Designing a helical minibinder against a LuxR-type protein from Hyunsoonleella

The surface covered by the binder was a largely hydrophobic face, formed mainly by the N-terminal helices of the target, an HTH luxR-type domain-containing protein from Hyunsoonleella. The binder was a three-helix miniprotein of 65 residues. All structures and effects described here came from computation, and none was measured in an experiment.

Target sequence: MTAYKEIIRTINDLKKNGYSLSKKDIIMILKATKSITPHKDTVNSLIVFLSTLDSTYDIDNLTKREEQVLKLIGNGASSLDIAKKLELSTSTVETHRKNIRKKLKLVGKGKLIQFAILYNLKHPSEKKAKKQTGKK

Starting binder sequence: QSEIEEIIALAAALILKYMESQGFSEEEQKEVLEKIVEILSKSLGKSKEEVKEKVEEFRKALDED

The two are predicted to dock like this:
């Protein structure tokens, strides 16, 4: 019997007994997994993904320009790409990236990119139908 | 090590099950799955197909009675 099979069985037993796993419970499982793996950065990325999935945090605290920058980061744009698209210097783009990290409390390498990817997935109009699709 | 990799894939499956419970569309779930598969494929040194199969296997196992 392997460890992951025991974990699955325990989770399913809890569900049968009327317990449901909350977001916090899943984060705690991920943190425990981090303690036993050499792939700690990978598990941290998963924790960040989960932590931001239903976050409606202070996106409203971002300026319109910062929100534009965030969306472009989530589409894989570099600072140079963003600077060209928004007609800004790359220095200004880096300042926007810094301010976004500060306002959303995103600390660590790659955390801004991870958040931006999830943000775009939660708001898919940027990816597919952008602009006037006629929906209310 | 194989067991640790399975546990990480299980953790990824939990994220997708959470998305399902929160009403994310199938397309949104598929897109997140593909991103997670990319990340795990690189960090674990396995093909995207192997990782995706493993994550999907655990998603099914988490649905079992």
């Amino acid at each position: 019997m392997t460890a992951y099979k025991e974990i699955i069985r325990t989770i399913n037993d809890l569900k049968k007994n009327g317990y449901s796993l909350s977001k916090k419970d899943i984060i705690m499982i991920l943190k425990a997994t981090k303690s036993i793996t050499p792939h700690k950065d990978t598990v941290n990325s998963l924790i960040v993904f989960l932590s931001t999935l239903d976050s409606t945090y202070d996106i409203d605290n971002l300026t319109k320009r910062e929100e534009q920058v965030l969306k472009l980061i989530g589409n894989g744009a570099s600072s140079l790409d963003i600077a060209k698209k928004l007609e800004l210097s790359t220095s200004t783009v880096e300042t926007h990236r810094k301010n976004i990290r500060k306002k959303l409390k995103l600390v660590g390498k790659g955390k801004l990119i991870q958040f931006a990817i999830l943000y775009n997935l939660k708001h898919p109009s940027e990816k597919k139908a952008k602009k006037q699709t006629g929906k209310k | 090590q194989s067991e640790i990799e399975e546990i990480i894939a299980l953790a990824a499956a939990l994220i997708l099950k959470y998305m399902e419970s929160q009403g994310f569309s199938e397309e949104e779930q598929k897109e997140v799955l593909e991103k997670i598969v990319e990340i795990l494929s690189k960090s674990l040194g396995k093909s995207k197909e192997e990782v995706k199969e493993k994550v999907e296997e655990f998603r099914k196992a988490l649905d079992e009675d």

The binder's first helix lay across the target's Tyr4, Ile8, Leu30, Leu46 and Leu50. Its second helix met the target's Thr42 and Phe49, and its third met the target's Ile8 and Asn12. Each candidate was made by changing the template, meaning the best binder so far, and was compared with it.

Candidate 1. Tyrosine 18, in the first helix, was changed to phenylalanine. The tyrosine had touched the target's Lys23, Ile26, Leu50 and Leu53 and formed a hydrogen bond to Asp54. The change was predicted to be damaging and was dropped. No reliable binding arrangement emerged, but since only the hydroxyl had been removed, its bond to Asp54 probably mattered.

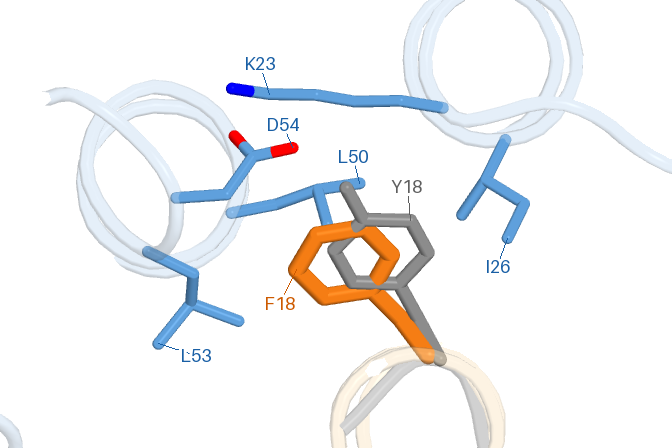
Tyrosine 18 (gray) to phenylalanine (orange), laid onto the earlier design's pose, with the target's Lys23, Ile26, Leu50, Leu53 and Asp54 in blue. Here and below, any dashes link polar atoms that lie close in one sampled model; some don't hold up in repeat predictions, and the text doesn't count them.

Candidate 2. The terminal aspartate 65, which rested against the target's Lys16, was changed to glutamate. Predicted affinity stayed about level, and the template was kept. The glutamate only grazed the target's Lys15 and Lys16, suggesting that the length of this acidic side chain mattered little.

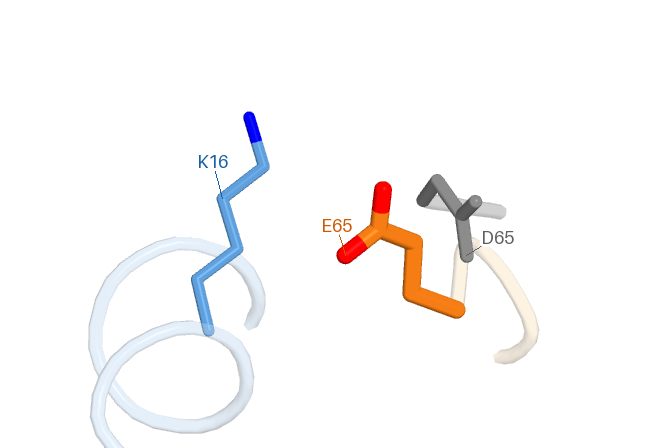
Aspartate 65 to glutamate, with the target's Lys16.

Candidate 3. Lysine 35, a second-helix residue without a lasting target contact, was changed to tyrosine. Predicted affinity rose, and this became the template. The ring lay against the target's Phe49 and Ile117, and the binder's Ile15 also reached Phe49. An aromatic side chain probably covered this nonpolar patch better than a flexible, charged one.

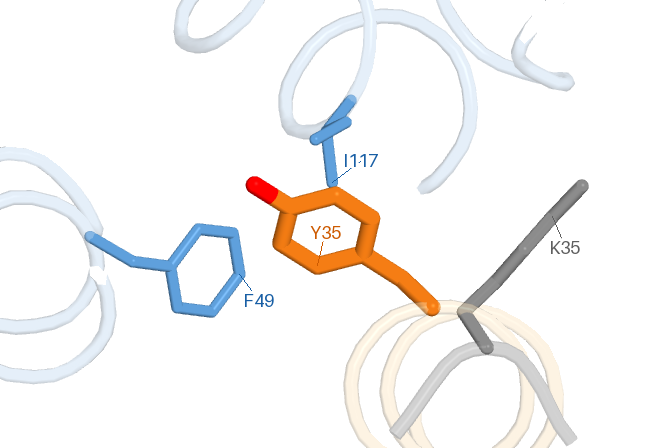
Lysine 35 to tyrosine, with the target's Phe49 and Ile117.

Candidate 4. One turn along that helix, isoleucine 39, which only brushed the target's Thr42, was changed to leucine. The change was expected to enhance affinity and was carried forward. Leucine contacted the target's Thr42, Ser45 and Leu46, although the binder's Ile36 lost Leu46. Branching farther from the backbone apparently brought the same hydrophobic bulk closer to the target.

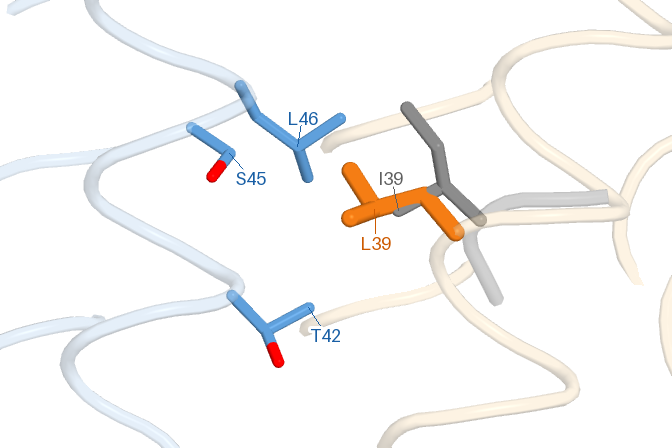
Isoleucine 39 to leucine, with the target's Thr42, Ser45 and Leu46.

Candidate 5. Isoleucines 4 and 8, in the first helix, were both changed to leucine. Both had touched the target's Thr37, and the latter also His39 and Val43. The candidate scored far below the template and was discarded. Its placement on the target was uncertain. Side-chain shape may have mattered here, but the two changes could not be judged separately.

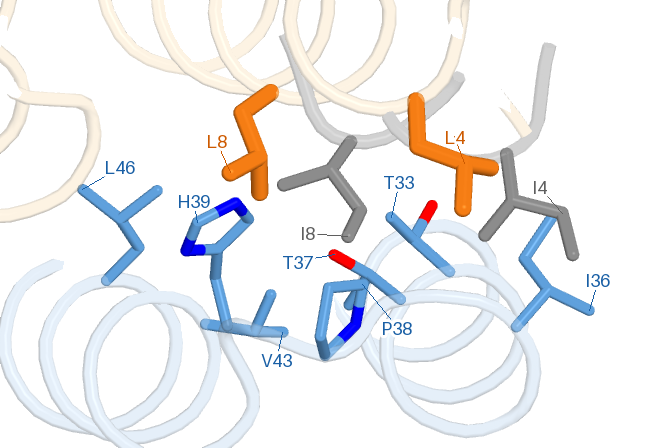
Isoleucines 4 and 8 to leucine, with target residues including Thr37, His39 and Val43.

Candidate 6. Tyrosine 35, lying against the target's Phe49, was changed to methionine. Predicted affinity fell sharply, so tyrosine stayed. The model gave no dependable complex. Hydrophobicity alone seemed insufficient here, and the flat ring or its hydroxyl probably supplied something methionine could not.

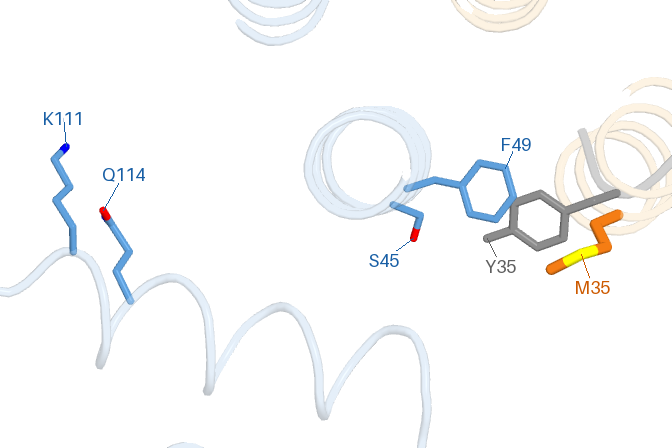
Tyrosine 35 to methionine, with target residues including Phe49 and Gln114.

Candidate 7. Tyrosine 35 was changed back to lysine, and glutamate 57 to lysine. The tyrosine had covered the target's Phe49, while the third-helix glutamate had no regular target partner. The pair was predicted to be severely damaging and was not kept. No clear binding mode was found. Losing the ring was a likely cause, though the charge reversal may have contributed.

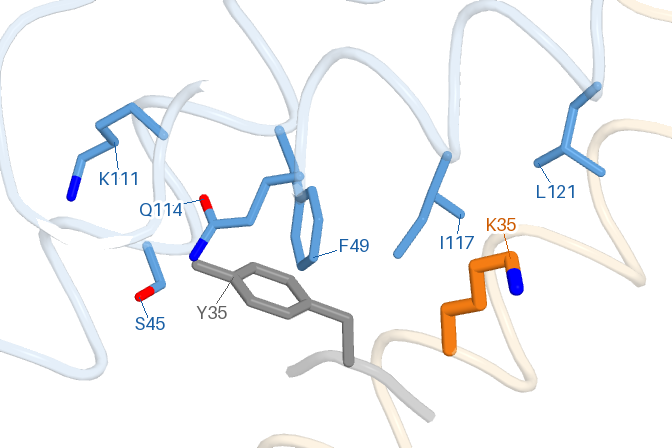
Tyrosine 35 to lysine, with target residues including Phe49 and Ile117.

Candidate 8. Phenylalanine 58, in the third helix against the target's Tyr4 and Ile8, was changed to tyrosine. This was expected to reduce affinity, and the template stood. The ring kept both partners, but the binder's Met19 lost the target's Leu53, and its Leu62 lost the target's Ile8. The hydroxyl may have fitted poorly in these nonpolar surroundings.

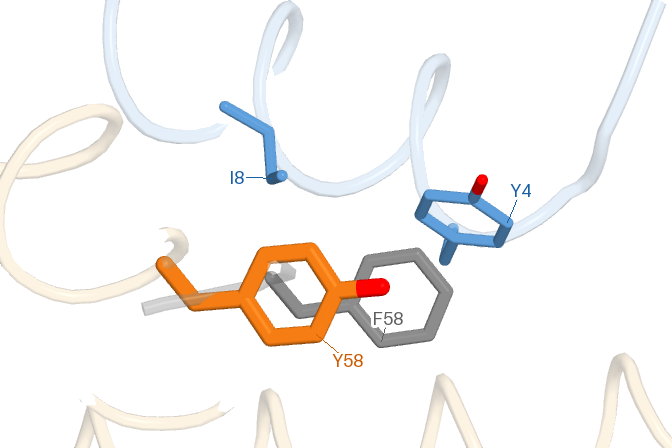
Phenylalanine 58 to tyrosine, with the target's Tyr4 and Ile8.

Candidate 9. Leucine 40, in the second helix and in faint contact with the target's Thr42 and Leu46, was changed to glutamate. The candidate scored below the template and was set aside. Glutamate touched the same residues just as lightly, while contacts elsewhere were both gained and lost. A charge in a mostly hydrophobic setting may have disturbed the binder's packing.

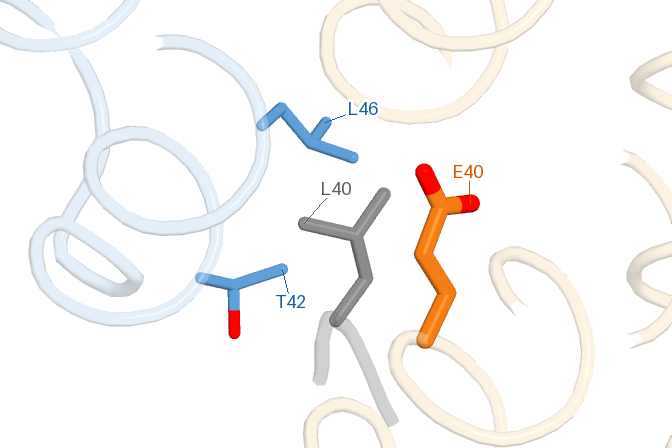
Leucine 40 to glutamate, with the target's Thr42 and Leu46.

Candidate 10. Isoleucines 4 and 15, in the first helix, were changed to leucine. The former had met the target's Thr37, the latter Leu46 and Leu50. Predicted affinity dropped steeply, and neither change was kept. The binder could not be placed with confidence. The change at position 4, shared with candidate 5, could explain both results, but it was never tested alone.

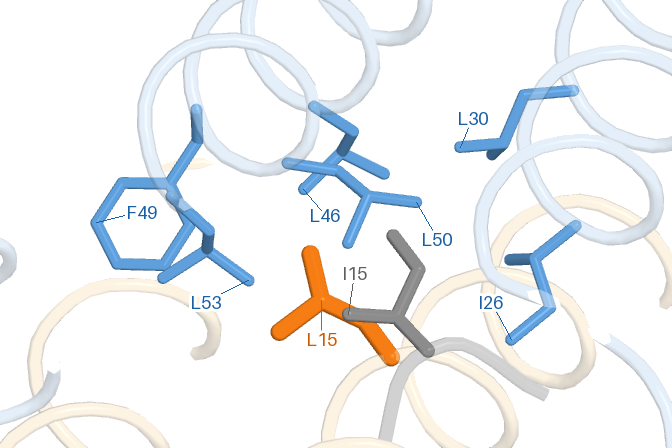
Isoleucine 15 to leucine, with target residues including Leu46, Phe49 and Leu50.

Candidate 11. Glutamate 3 was changed to lysine, and leucine 40 to phenylalanine. The first-helix glutamate had touched the target's Ala3 and hydrogen-bonded to its backbone, while the leucine had skimmed Thr42 and Leu46. The pair was expected to reduce affinity greatly and was rejected. No trustworthy complex resulted. Lysine cannot accept a backbone hydrogen bond, and phenylalanine may have been too bulky, so either could have been responsible.

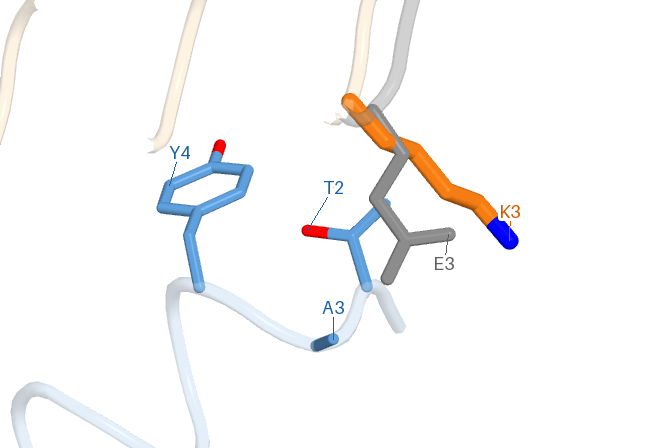
Glutamate 3 to lysine, with the target's Thr2, Ala3 and Tyr4.

Candidate 12. Glutamate 6, in the first helix beside the target's Tyr4, was changed to asparagine, and leucine 44, in the second helix against the target's His39, to phenylalanine. The pair was predicted to be advantageous and entered the template. Both positions kept their partners, and the binder's Ser43 gained a hydrogen bond to His39. A ring may have suited the histidine better, but neither change was isolated.

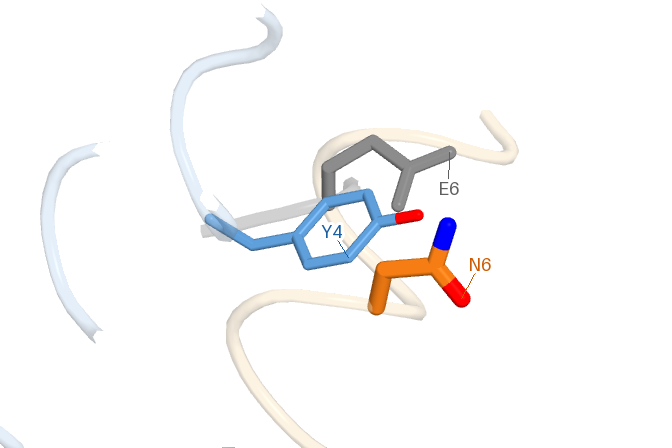
Glutamate 6 to asparagine, with the target's Tyr4.

Candidate 13. Leucine 10 was changed to valine, and phenylalanine 24 to tyrosine. The first-helix leucine had contacted the target's Tyr4, Ile7 and Ile8, and the phenylalanine, in a loop, Leu53 and Leu121. The candidate scored above the template and replaced it. Valine kept Tyr4 and Ile8. Tyrosine stayed against Leu53 and formed hydrogen bonds to its backbone and to Asp54. These bonds offered a plausible explanation, although valine's share was unknown.

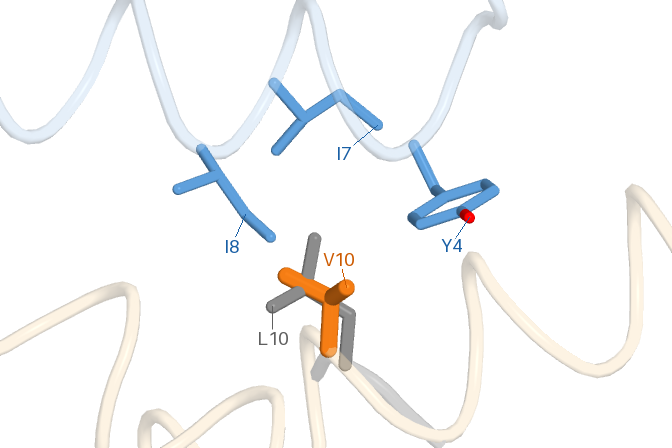
Leucine 10 to valine, with the target's Tyr4, Ile7 and Ile8.

Candidate 14. Glutamate 31 was changed to methionine, and phenylalanine 58 to tyrosine. The second-helix glutamate had touched the target's Leu121 and formed a salt bridge with Lys127, while the phenylalanine had lain on Tyr4 and Ile8. Predicted affinity fell, leaving the template unchanged. Methionine met the target's Ile117 instead, and tyrosine kept the ring's contacts. The lost salt bridge may have mattered, but tyrosine 58 had already been unfavorable alone.

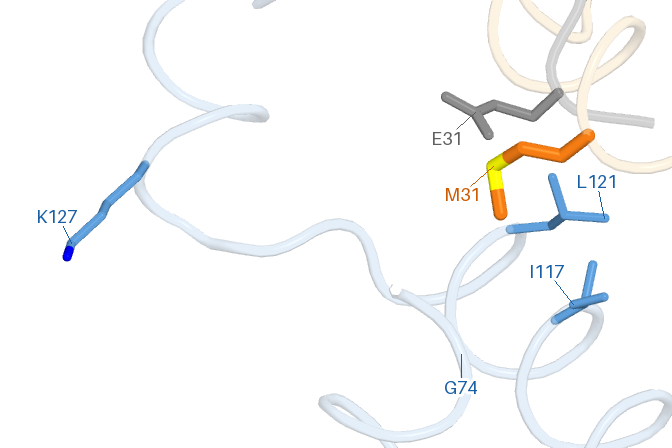
Glutamate 31 to methionine, with target residues including Ile117, Leu121 and Lys127.

Candidate 15. Alanine 11, in the first helix against the target's Leu30, was changed to glycine. The change was predicted to be tolerated but brought no clear gain and was not adopted. Glycine hardly reached Leu30. Either the methyl group contributed little, or new contacts between the binder's tail and the target's Asn12 and Lys16 compensated.

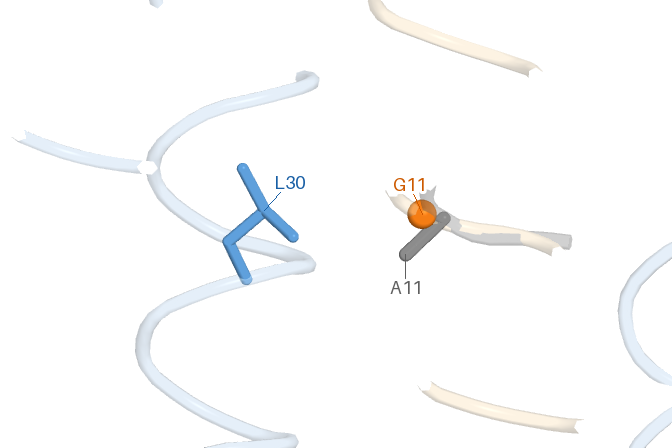
Alanine 11 to glycine, with the target's Leu30.

Candidate 16. Tyrosine 18 was changed to methionine, and glutamate 64 to glutamine. The tyrosine had contacted the target's Lys23, Ile26, Leu50, Leu53 and Asp54, while the glutamate, in the tail, had just grazed Asn12. The candidate scored far below the template and was discarded. Methionine retained only Ile26 and Leu50, with no hydrogen bond to Asp54, and glutamine remained marginal. Given candidate 1, losing the tyrosine was the likelier cause.

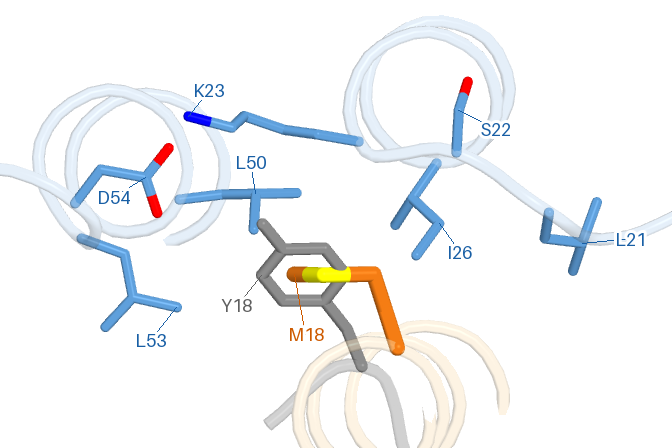
Tyrosine 18 to methionine, with target residues including Lys23, Ile26, Leu50, Leu53 and Asp54.

The best design overall was candidate 13, which scored far above the starting binder and had a confidently predicted interface. It carried the new residues Asn6, Val10, Tyr24, Tyr35, Leu39 and Phe44.

Final binder sequence: QSEIENIIAVAAALILKYMESQGYSEEEQKEVLEYIVELLSKSFGKSKEEVKEKVEEFRKALDED

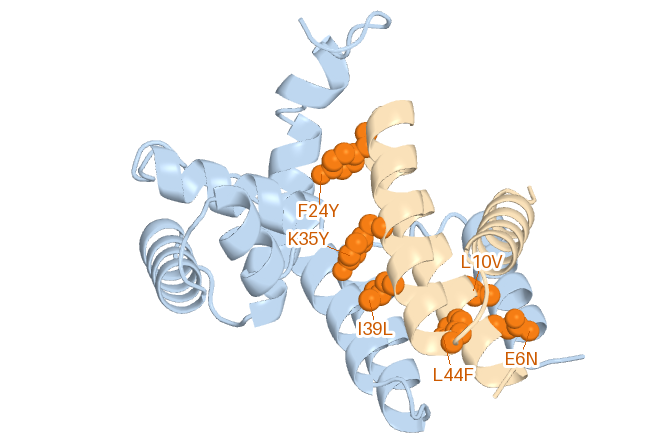
The final complex, with the target in pale blue, the binder in pale orange and side chains that differ from the start as orange spheres.

The predictions favored a well-fitted hydrophobic interface with hydrogen bonds at its edges. Single changes gave the clearest support to four binder positions. Position 18 favored tyrosine, covering the target's Ile26, Leu50 and Leu53 while bonding to Asp54. Position 35 also favored tyrosine, which in the final model lay on the target's Phe49 and Ile117 and bonded to Gln114. Position 39 favored leucine against the target's Leu46, and position 58 phenylalanine against the target's Tyr4 and Ile8. The binder's Tyr24 with Val10, and Phe44 with Asn6, were supported only as pairs.

The predictions argued against removing the hydroxyl at binder position 18, adding one at 58, losing the ring at 35, or placing an acid at 40. Less certainly, they favored keeping the binder's isoleucines at 4, 8 and 15 and its glutamates at 3 and 31. Binder positions 11 and 65 tolerated the small changes tried.